# Designing a nanobody against a DUF192 protein

The target is a DUF192 domain-containing protein from a Gammaproteobacteria bacterium.

Target sequence: MHVRDLPDGWGMLFVYGREQELSMWMKNTYVSLDMLFIRADGSIASIATDTQPLSLESIHSGEPVTRVLELKAGSVKRWGVKPGDRLLAP

Starting nanobody, numbered sequentially rather than by an antibody scheme: QVQLVESGGGLVQAGGSLRLSCAASGFTLSDYYVWWYRQAPGKEREWVAAIDDTGDETWYADSVKGRFTISRDNAKNTVYLQMNSLKPEDTAVYYCNVGKADGRVITDTYWGQGTQVTVSA

This is the structural model for those sequences.
């Protein structure tokens, strides 16, 4: 599934060249998001839903990943994805 | 070799103070934001404080505002957490975590092994 095919028709994908533990935060971010940490093989490693706007707390992948997909809050529930689901080819 | 080492923990009576250090080796901490977390037995890890790469901005969880102060000395490659007016509820293992922030994404993340803080009644 491509980013353009997401439930709300919107998503932002951050791509990195090697697997590493990544974190995210909500600094300067005024809307809630859902975040998917994606392994090199395209499967979902972990999910953070309904992130708190303006929060300075780091949200950690918990394991090495190559990508983070940000979606509008509630998208994960509507889409029905869970950790382990294969989402994207590289 | 990249390492973060926390130190300065110990046993202190309620109302007392401790200063924790998080020293980096093998990389330059001045490029990194630093977070302090703590974890008490049987509880989830809890964010405590954060500081930006220059030390210009600092942030605190509500539970520690006015009692804890985060600071950094980039020349010594070290971040500090000054903990005043300690309460038994502050008892936990304290961890530092670092990362390079670029917008909402934080890369090059590292964790220390933690330092125990015990506050007796």
């Amino acid at each position: 599934m491509h980013v353009r095919d997401l439930p709300d028709g919107w998503g932002m994908l951050f791509v990195y060249g090697r697997e590493q533990e990544l974190s995210m935060w909500m600094k300067n971010t005024y809307v809630s998001l859902d975040m998917l940490f994606i392994r090199a093989d395209g499967s979902i490693a972990s999910i953070a839903t309904d992130t708190q706007p303006l929060s300075l707390e780091s949200i950690h992948s918990g394991e090495p990943v190559t990508r983070v997909l940000e979606l509008k809050a509630g998208s994960v529930k509507r889409w029905g994805v869970k950790p382990g689901d294969r989402l994207l080819a590289p | 070799q990249v390492q973060l080492v926390e130190s300065g923990g110990g046993l202190v009576q309620a109302g007392g103070s401790l200063r924790l250090s998080c020293a980096a080796s093998g990389f330059t901490l001045s490029d990194y934001y630093v977070w302090w977390y703590r974890q008490a037995p049987g509880k989830e890890r809890e964010w405590v404080a954060a500081i930006d790469d220059t030390g210009d901005e600092t942030w605190y969880a509500d539970s520690v505002k006015g009692r804890f102060t985060i600071s950094r000395d980039n020349a010594k490659n070290t971040v500090y957490l000054q903990m005043n007016s300690l309460k038994p509820e502050d008892t936990a293992v304290y961890y530092c975590n670092v990362g390079k922030a670029d917008g909402r994404v934080i890369t090059d993340t590292y964790w220390g092994q933690g330092t125990q803080v015990t506050v007796s009644a």

All structures and binding effects described here are predicted by computation, not measured in a laboratory.

## Round 1: Thr107 to His

In the binder's CDR3, Thr107 rests against target Tyr16 and Leu22. What happens when it becomes His?

Result: The calculation favors the mutation, and it is carried forward. His107 touches Tyr16 but not Leu22. Its flat ring may suit the tyrosine better than a small threonine does, though the contacts alone do not explain the gain.

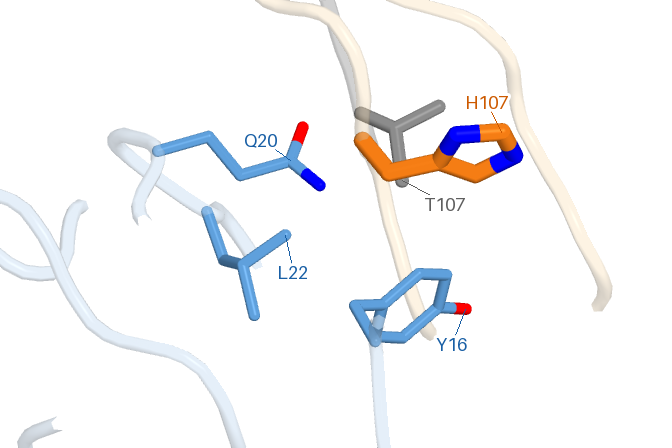
Thr107 to His near target Tyr16, Gln20 and Leu22, with the old side chain gray, the new one orange and target residues blue. In every panel, a dashed line is a polar contact in that particular model; the text counts only contacts that most of the models share.

## Round 2: Ile106 to Val and Tyr110 to Ser

CDR3 residue Ile106 hydrogen-bonds backbone to backbone with target Ser23 and lies against Ser23 and Trp25. Binder Tyr110 has no lasting target contact. How do Val106 and Ser110 compare with the best design so far?

Result: The pair is disfavored and dropped. Val106 keeps the Ser23 interactions but no longer reaches Trp25, and Ser110 makes no steady contact. Lost nonpolar packing is a plausible cause, although the two mutations cannot be separated.

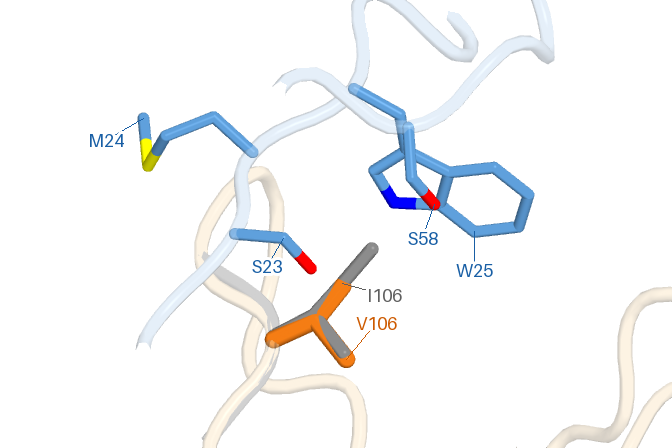
Ile106 to Val near target Ser23, Met24, Trp25 and Ser58.

## Round 3: Arg104 to Ser

Arg104 in CDR3 forms a salt bridge with target Glu70, hydrogen-bonds to Thr29 and lies along Thr29, Leu33 and Glu70. Its backbone pairs with that of target Trp25. What does serine do here?

Result: Serine is disfavored by the calculation, so Arg104 stays. Ser104 retains the backbone pairing and hydrogen-bonds to Glu70, but loses the salt bridge and the Thr29 and Leu33 contacts. The site appears to reward arginine's combination of reach and positive charge.

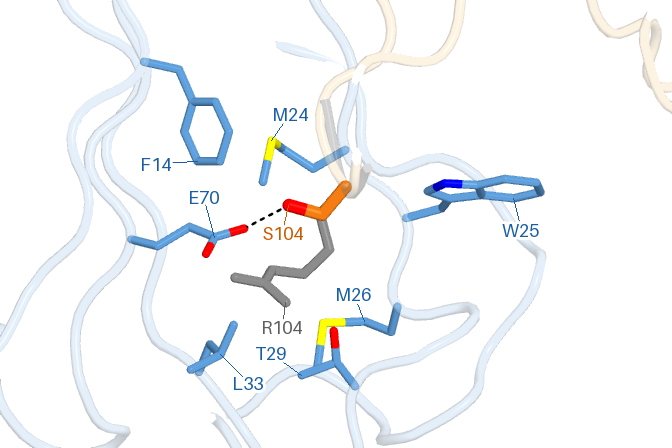
Arg104 to Ser near target Trp25, Thr29, Leu33 and Glu70.

## Round 4: Asp102 to Ser and His107 to Thr

In CDR3, Asp102 only grazes target Tyr16, while His107 rests against it. What follows from placing Ser at 102 and returning 107 to Thr?

Result: The calculation disfavors the combination, and neither mutation is kept. Ser102 has no steady contact, and Thr107 touches target Leu22 instead of Tyr16. This agrees with the preference for histidine in round 1, though Ser102 may contribute.

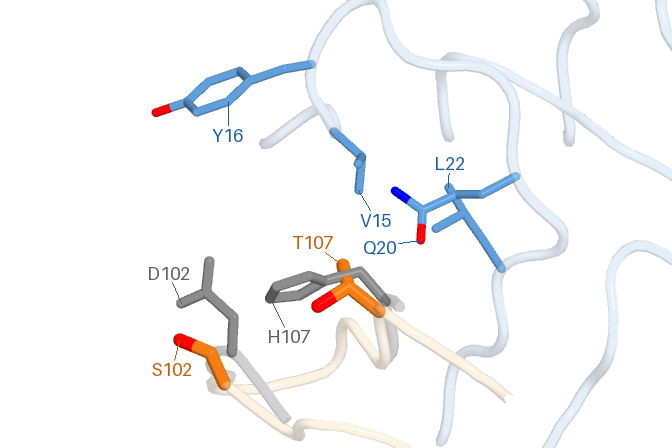
His107 to Thr and Asp102 to Ser near target Val15, Tyr16, Gln20 and Leu22.

## Round 5: Ala101 to Leu

In the best design so far, CDR3 residue Ala101 just brushes target Trp25. How does leucine fare in its place?

Result: Leucine is favored and joins His107 in the design. Leu101 settles against Trp25, as does binder Ala50. Binder Tyr37 gains a hydrogen bond to target His60, while some contacts with the target's Leu56 to Ser58 loop disappear. Fuller nonpolar coverage of the tryptophan ring probably outweighs those losses.

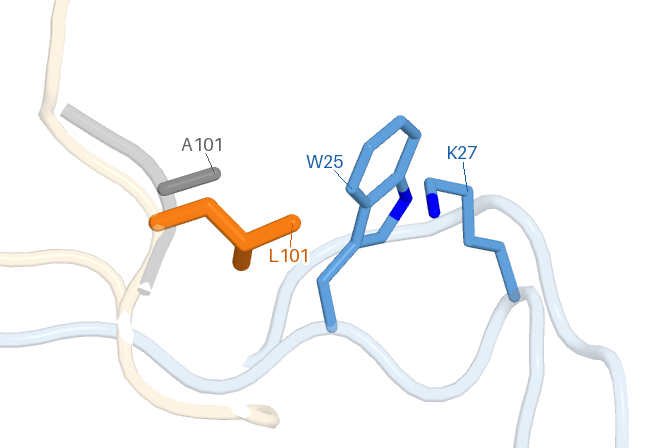
Ala101 to Leu near target Trp25 and Lys27.

## Round 6: Trp35 to Phe and Asp108 to Glu

Trp35 in CDR1 lies against target Trp25. Asp108 in CDR3 forms a salt bridge with target Arg18 and a backbone hydrogen bond to Gln20. What is the effect of Phe35 with Glu108?

Result: The calculation rates the pair about level with the best design so far, which stays unchanged. Phe35 still meets Trp25, and Glu108 keeps the Gln20 bond without the salt bridge. Unless the effects cancel, a smaller aromatic ring suffices at 35 and that salt bridge matters little.

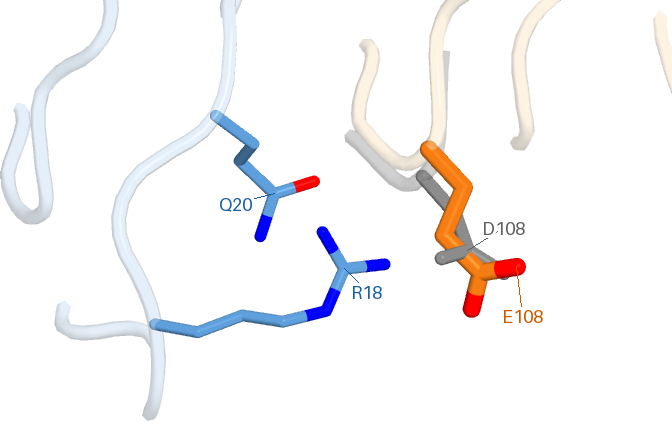
Asp108 to Glu near target Arg18 and Gln20.

## Round 7: Trp35 to Met

Binder Trp35 sets its ring against target Trp25. What happens with methionine's flexible, nonpolar chain there?

Result: This mutation is disfavored, and Trp35 remains. Binder Met35 makes no steady target contact. Binder Tyr37 and Trp111 also stop packing against target His60, and binder Ile106 against target Ser23. A rigid ring at 35 may help seat the surrounding interface.

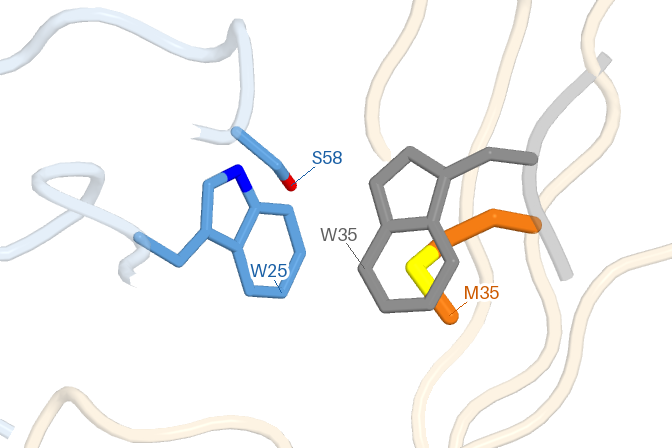
Trp35 to Met near target Trp25 and Ser58.

## Round 8: Arg104 to Val and Thr109 to Tyr

Binder Arg104 reaches target Thr29, Leu33 and Glu70, while Thr109, also in CDR3, hydrogen-bonds to the backbone of target Glu21. How do Val104 and Tyr109 perform together?

Result: They are strongly disfavored by the calculation and discarded. Val104 touches target Met24, Thr29, Leu33 and Met35 but cannot form the salt bridge. Tyr109 meets target Glu21 and hydrogen-bonds to Ser23 and His60, while binder Tyr37 and Trp111 lose their packing with His60. Either the missing charge or the rearrangement around His60 could be responsible.

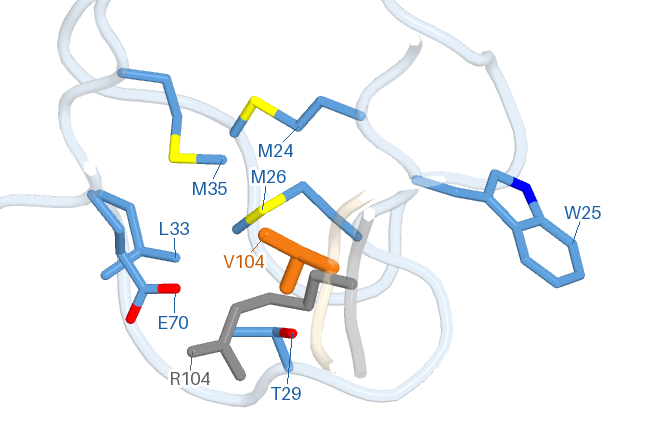
Arg104 to Val near target Met24, Thr29, Leu33, Met35 and Glu70.

## Round 9: Val105 to Leu and Thr109 to Ile

CDR3 residue Val105 sits in a hydrophobic patch made of target Phe14, Tyr16, Met24 and Val68. Binder Thr109 bonds to the backbone of target Glu21. What do Leu105 and Ile109 do?

Result: The calculation favors the pair, and both are carried forward. Leu105 keeps Phe14, Tyr16 and Met24 and exchanges Val68 for Leu22. Ile109 gives up the hydrogen bond and lies along target Glu21, Leu22 and Ser23. Better nonpolar coverage around Leu22 may explain the gain, but neither mutation can be credited alone.

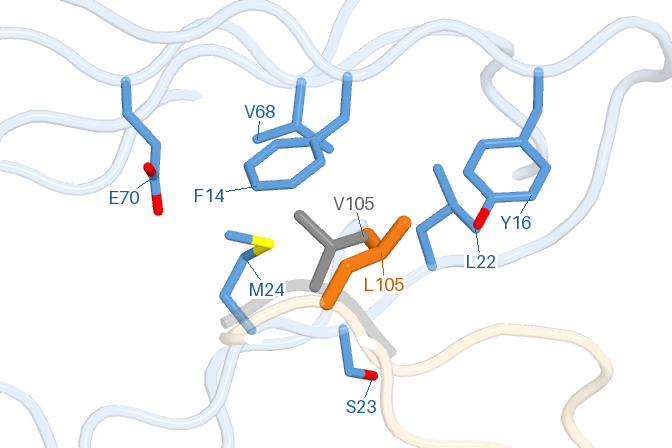
Val105 to Leu near target Phe14, Tyr16, Leu22, Met24 and Val68.

## Round 10: Asp102 to Trp

Binder Asp102 skims target Phe14 and Tyr16. What does a large aromatic side chain do at this position?

Result: The calculation shows no clear preference, so Asp102 stays. Trp102 rests against Phe14, and binder Asp108 gains a hydrogen bond to Tyr16. The contacts do not explain why these additions bring no predicted benefit.

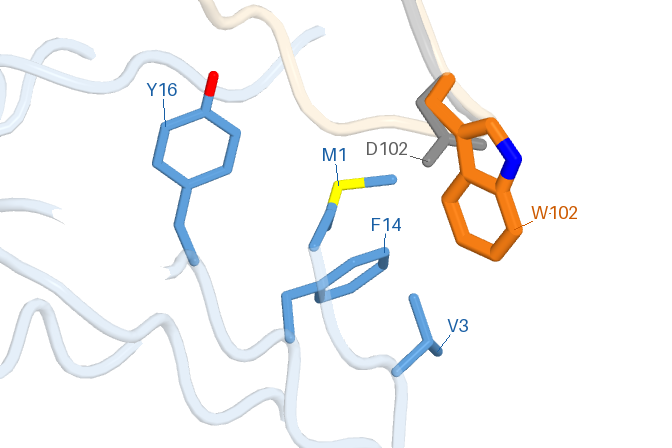
Asp102 to Trp near target Met1, Val3, Phe14 and Tyr16.

## Round 11: Arg104 to Phe and Leu105 to Ile

Binder Arg104 engages target Thr29, Leu33 and Glu70, and its neighbor Leu105 touches target Phe14, Tyr16, Leu22 and Met24. How does a Phe104, Ile105 pair compare?

Result: It is disfavored, and the best design so far stands. Phe104 contacts target Phe14, Met24, Met35 and Glu70, but offers the glutamate no charged partner. Ile105 gains Val68 while losing Leu22 and Met24. The missing salt bridge and the altered fit in the hydrophobic patch may both count.

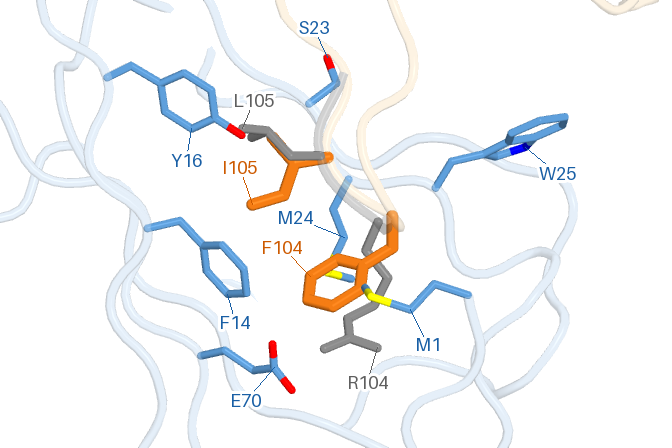
Arg104 to Phe and Leu105 to Ile near target Phe14, Tyr16, Met24 and Glu70.

## Round 12: Arg104 to Gln and Asp108 to Asn

Binder Arg104 hydrogen-bonds to target Thr29 and pairs with the charge of Glu70. Binder Asp108 now holds only its backbone bond to target Gln20. What happens when both become neutral amides, Gln104 and Asn108?

Result: The calculation disfavors these mutations, and both are dropped. Asn108 preserves the Gln20 bond. Gln104 hydrogen-bonds to Thr29 and Glu70 and touches target Met24, but loses the salt bridge and Leu33. As with serine, neutral hydrogen bonding seems an inadequate substitute for arginine, although Asn108 may share the cost.

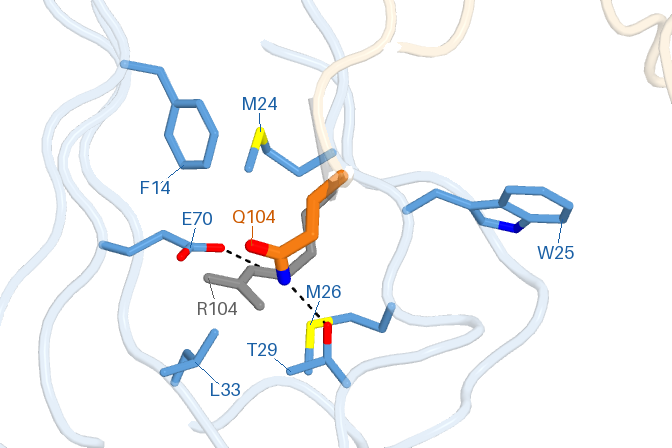
Arg104 to Gln near target Met24, Thr29, Leu33 and Glu70.

## Round 13: Trp35 to Leu

Binder Trp35 still contacts target Trp25. How does the branched, nonpolar leucine compare?

Result: Leucine is strongly disfavored, so Trp35 is retained. The calculation finds no reliable binding arrangement, leaving no contacts to interpret. Taken with the Phe and Met variants, this suggests that position 35 needs an aromatic ring and that hydrophobicity alone is insufficient.

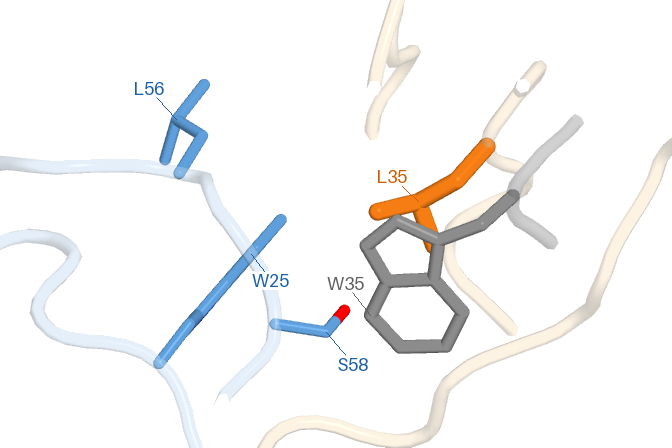
Trp35 to Leu near target Trp25, Leu56 and Ser58.

## Round 14: Trp59 to Phe and Ile106 to Gln

Trp59 in CDR2 lies against target Trp25, Lys27 and Leu56. Binder Ile106 touches target Ser23 and Trp25 and pairs with the Ser23 backbone. What comes of Phe59 with Gln106?

Result: The calculation strongly disfavors the combination, and it is set aside. Phe59 keeps the same partners. Gln106 retains the backbone pairing and adds hydrogen bonds to target Ser23 and Ser58, but leaves Trp25. Binder Arg104 also loses its packing with target Thr29 and Leu33. As in round 2, losing contact between position 106 and Trp25 may be costly, though Phe59 could contribute.

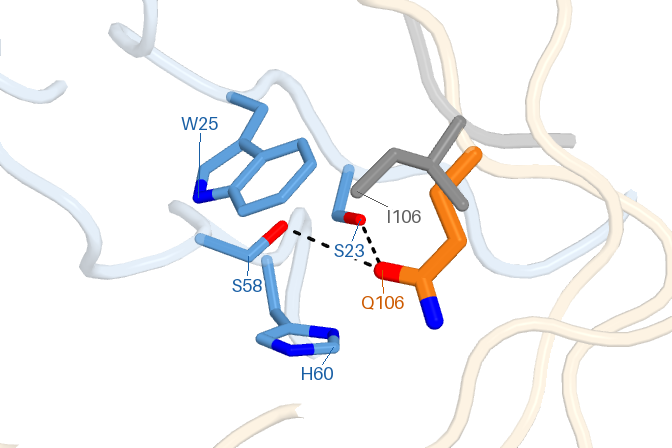
Ile106 to Gln near target Ser23, Trp25, Ser58 and His60.

## Round 15: Ile109 to Tyr

Binder Ile109 runs along target Glu21, Leu22 and Ser23. What does tyrosine do here as a single mutation?

Result: Tyrosine is strongly disfavored by the calculation, and Ile109 stays. Tyr109 touches Glu21, Ser23 and His60 on the target and hydrogen-bonds to the latter two, but loses Leu22. The bulky ring may fit poorly, and its hydrogen bonds may not repay the cost of shedding water. Tyr109 may therefore also account for part of the loss in round 8.

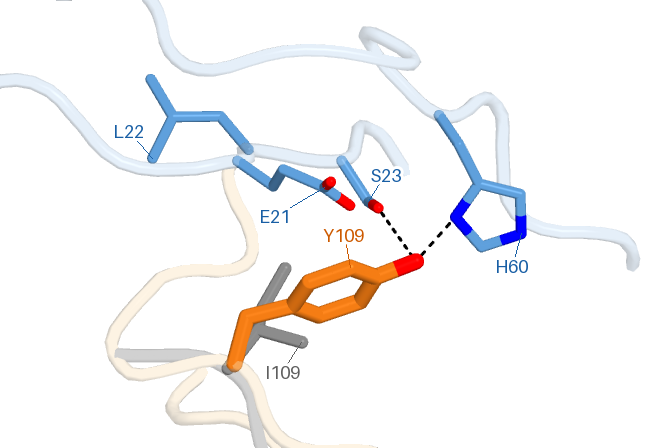
Ile109 to Tyr near target Glu21, Leu22, Ser23 and His60.

## Round 16: Tyr33 to Val and Asn97 to Tyr

Tyr33 in CDR1 rests against target Trp25, while Asn97 in CDR3 only grazes target His60. How do Val33 and Tyr97 fare?

Result: The pair is disfavored and is not kept. Val33 still touches Trp25. Tyr97 hydrogen-bonds to target Ser23 and meets His60, and binder Trp35 and Tyr37 gain contacts with target Ser58. These additions do not explain the decline, which might reflect the missing aromatic ring at 33 or crowding at 97.

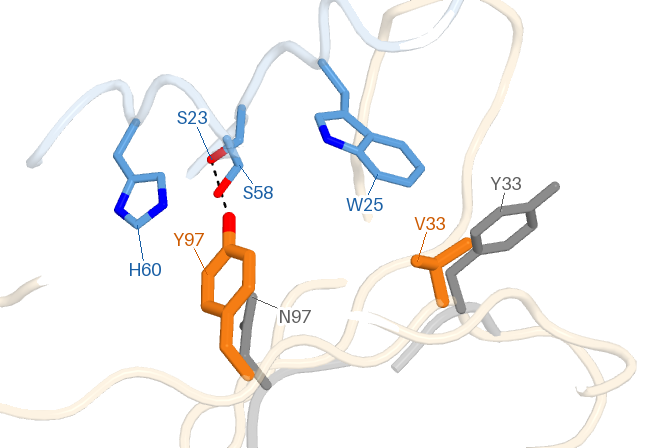
Asn97 to Tyr and Tyr33 to Val near target Ser23, Trp25, Ser58 and His60.

## The final design

The best design overall comes from round 9 and carries Ala101 to Leu, Val105 to Leu, Thr107 to His and Thr109 to Ile, all in CDR3. The calculation strongly favors it over the starting nanobody, with moderate confidence in the predicted interface.

Final sequence: QVQLVESGGGLVQAGGSLRLSCAASGFTLSDYYVWWYRQAPGKEREWVAAIDDTGDETWYADSVKGRFTISRDNAKNTVYLQMNSLKPEDTAVYYCNVGKLDGRLIHDIYWGQGTQVTVSA

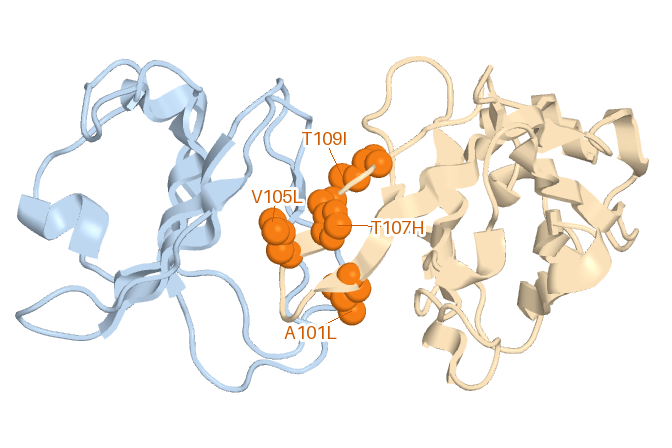
The whole final complex, with the target pale blue, the binder pale orange and side chains that differ from the start as orange spheres.

## What this target wants from a binder

The predictions favor surrounding target Trp25 with aromatic and nonpolar side chains, here binder Tyr33, Trp35, Trp59, Leu101 and Ile106. Position 35 appears to need an aromatic ring, and leucine is preferred to alanine at 101.

In CDR3, binder residues 104 and 106 pair with the backbone of target Trp25 and Ser23. The predictions favor arginine at 104, reaching target Thr29 and Glu70, and histidine at 107 against target Tyr16. Leu105 and Ile109 are favored together, covering the target's Phe14, Tyr16, Leu22 and Met24 patch and the adjoining Glu21 to Ser23 stretch. Framework residues Tyr37 and Trp111 meet target His60, and framework Trp47 meets target Leu56.

The predictions argue against uncharged residues at binder position 104, Met or Leu at 35, and Tyr at 109. Shorter or polar side chains at 106 also look unfavorable, though these appear only in paired mutations. Extra hydrogen bonds around target Ser23, Ser58 and His60 are no guarantee of stronger predicted binding, and the favored mutations mostly add nonpolar contact.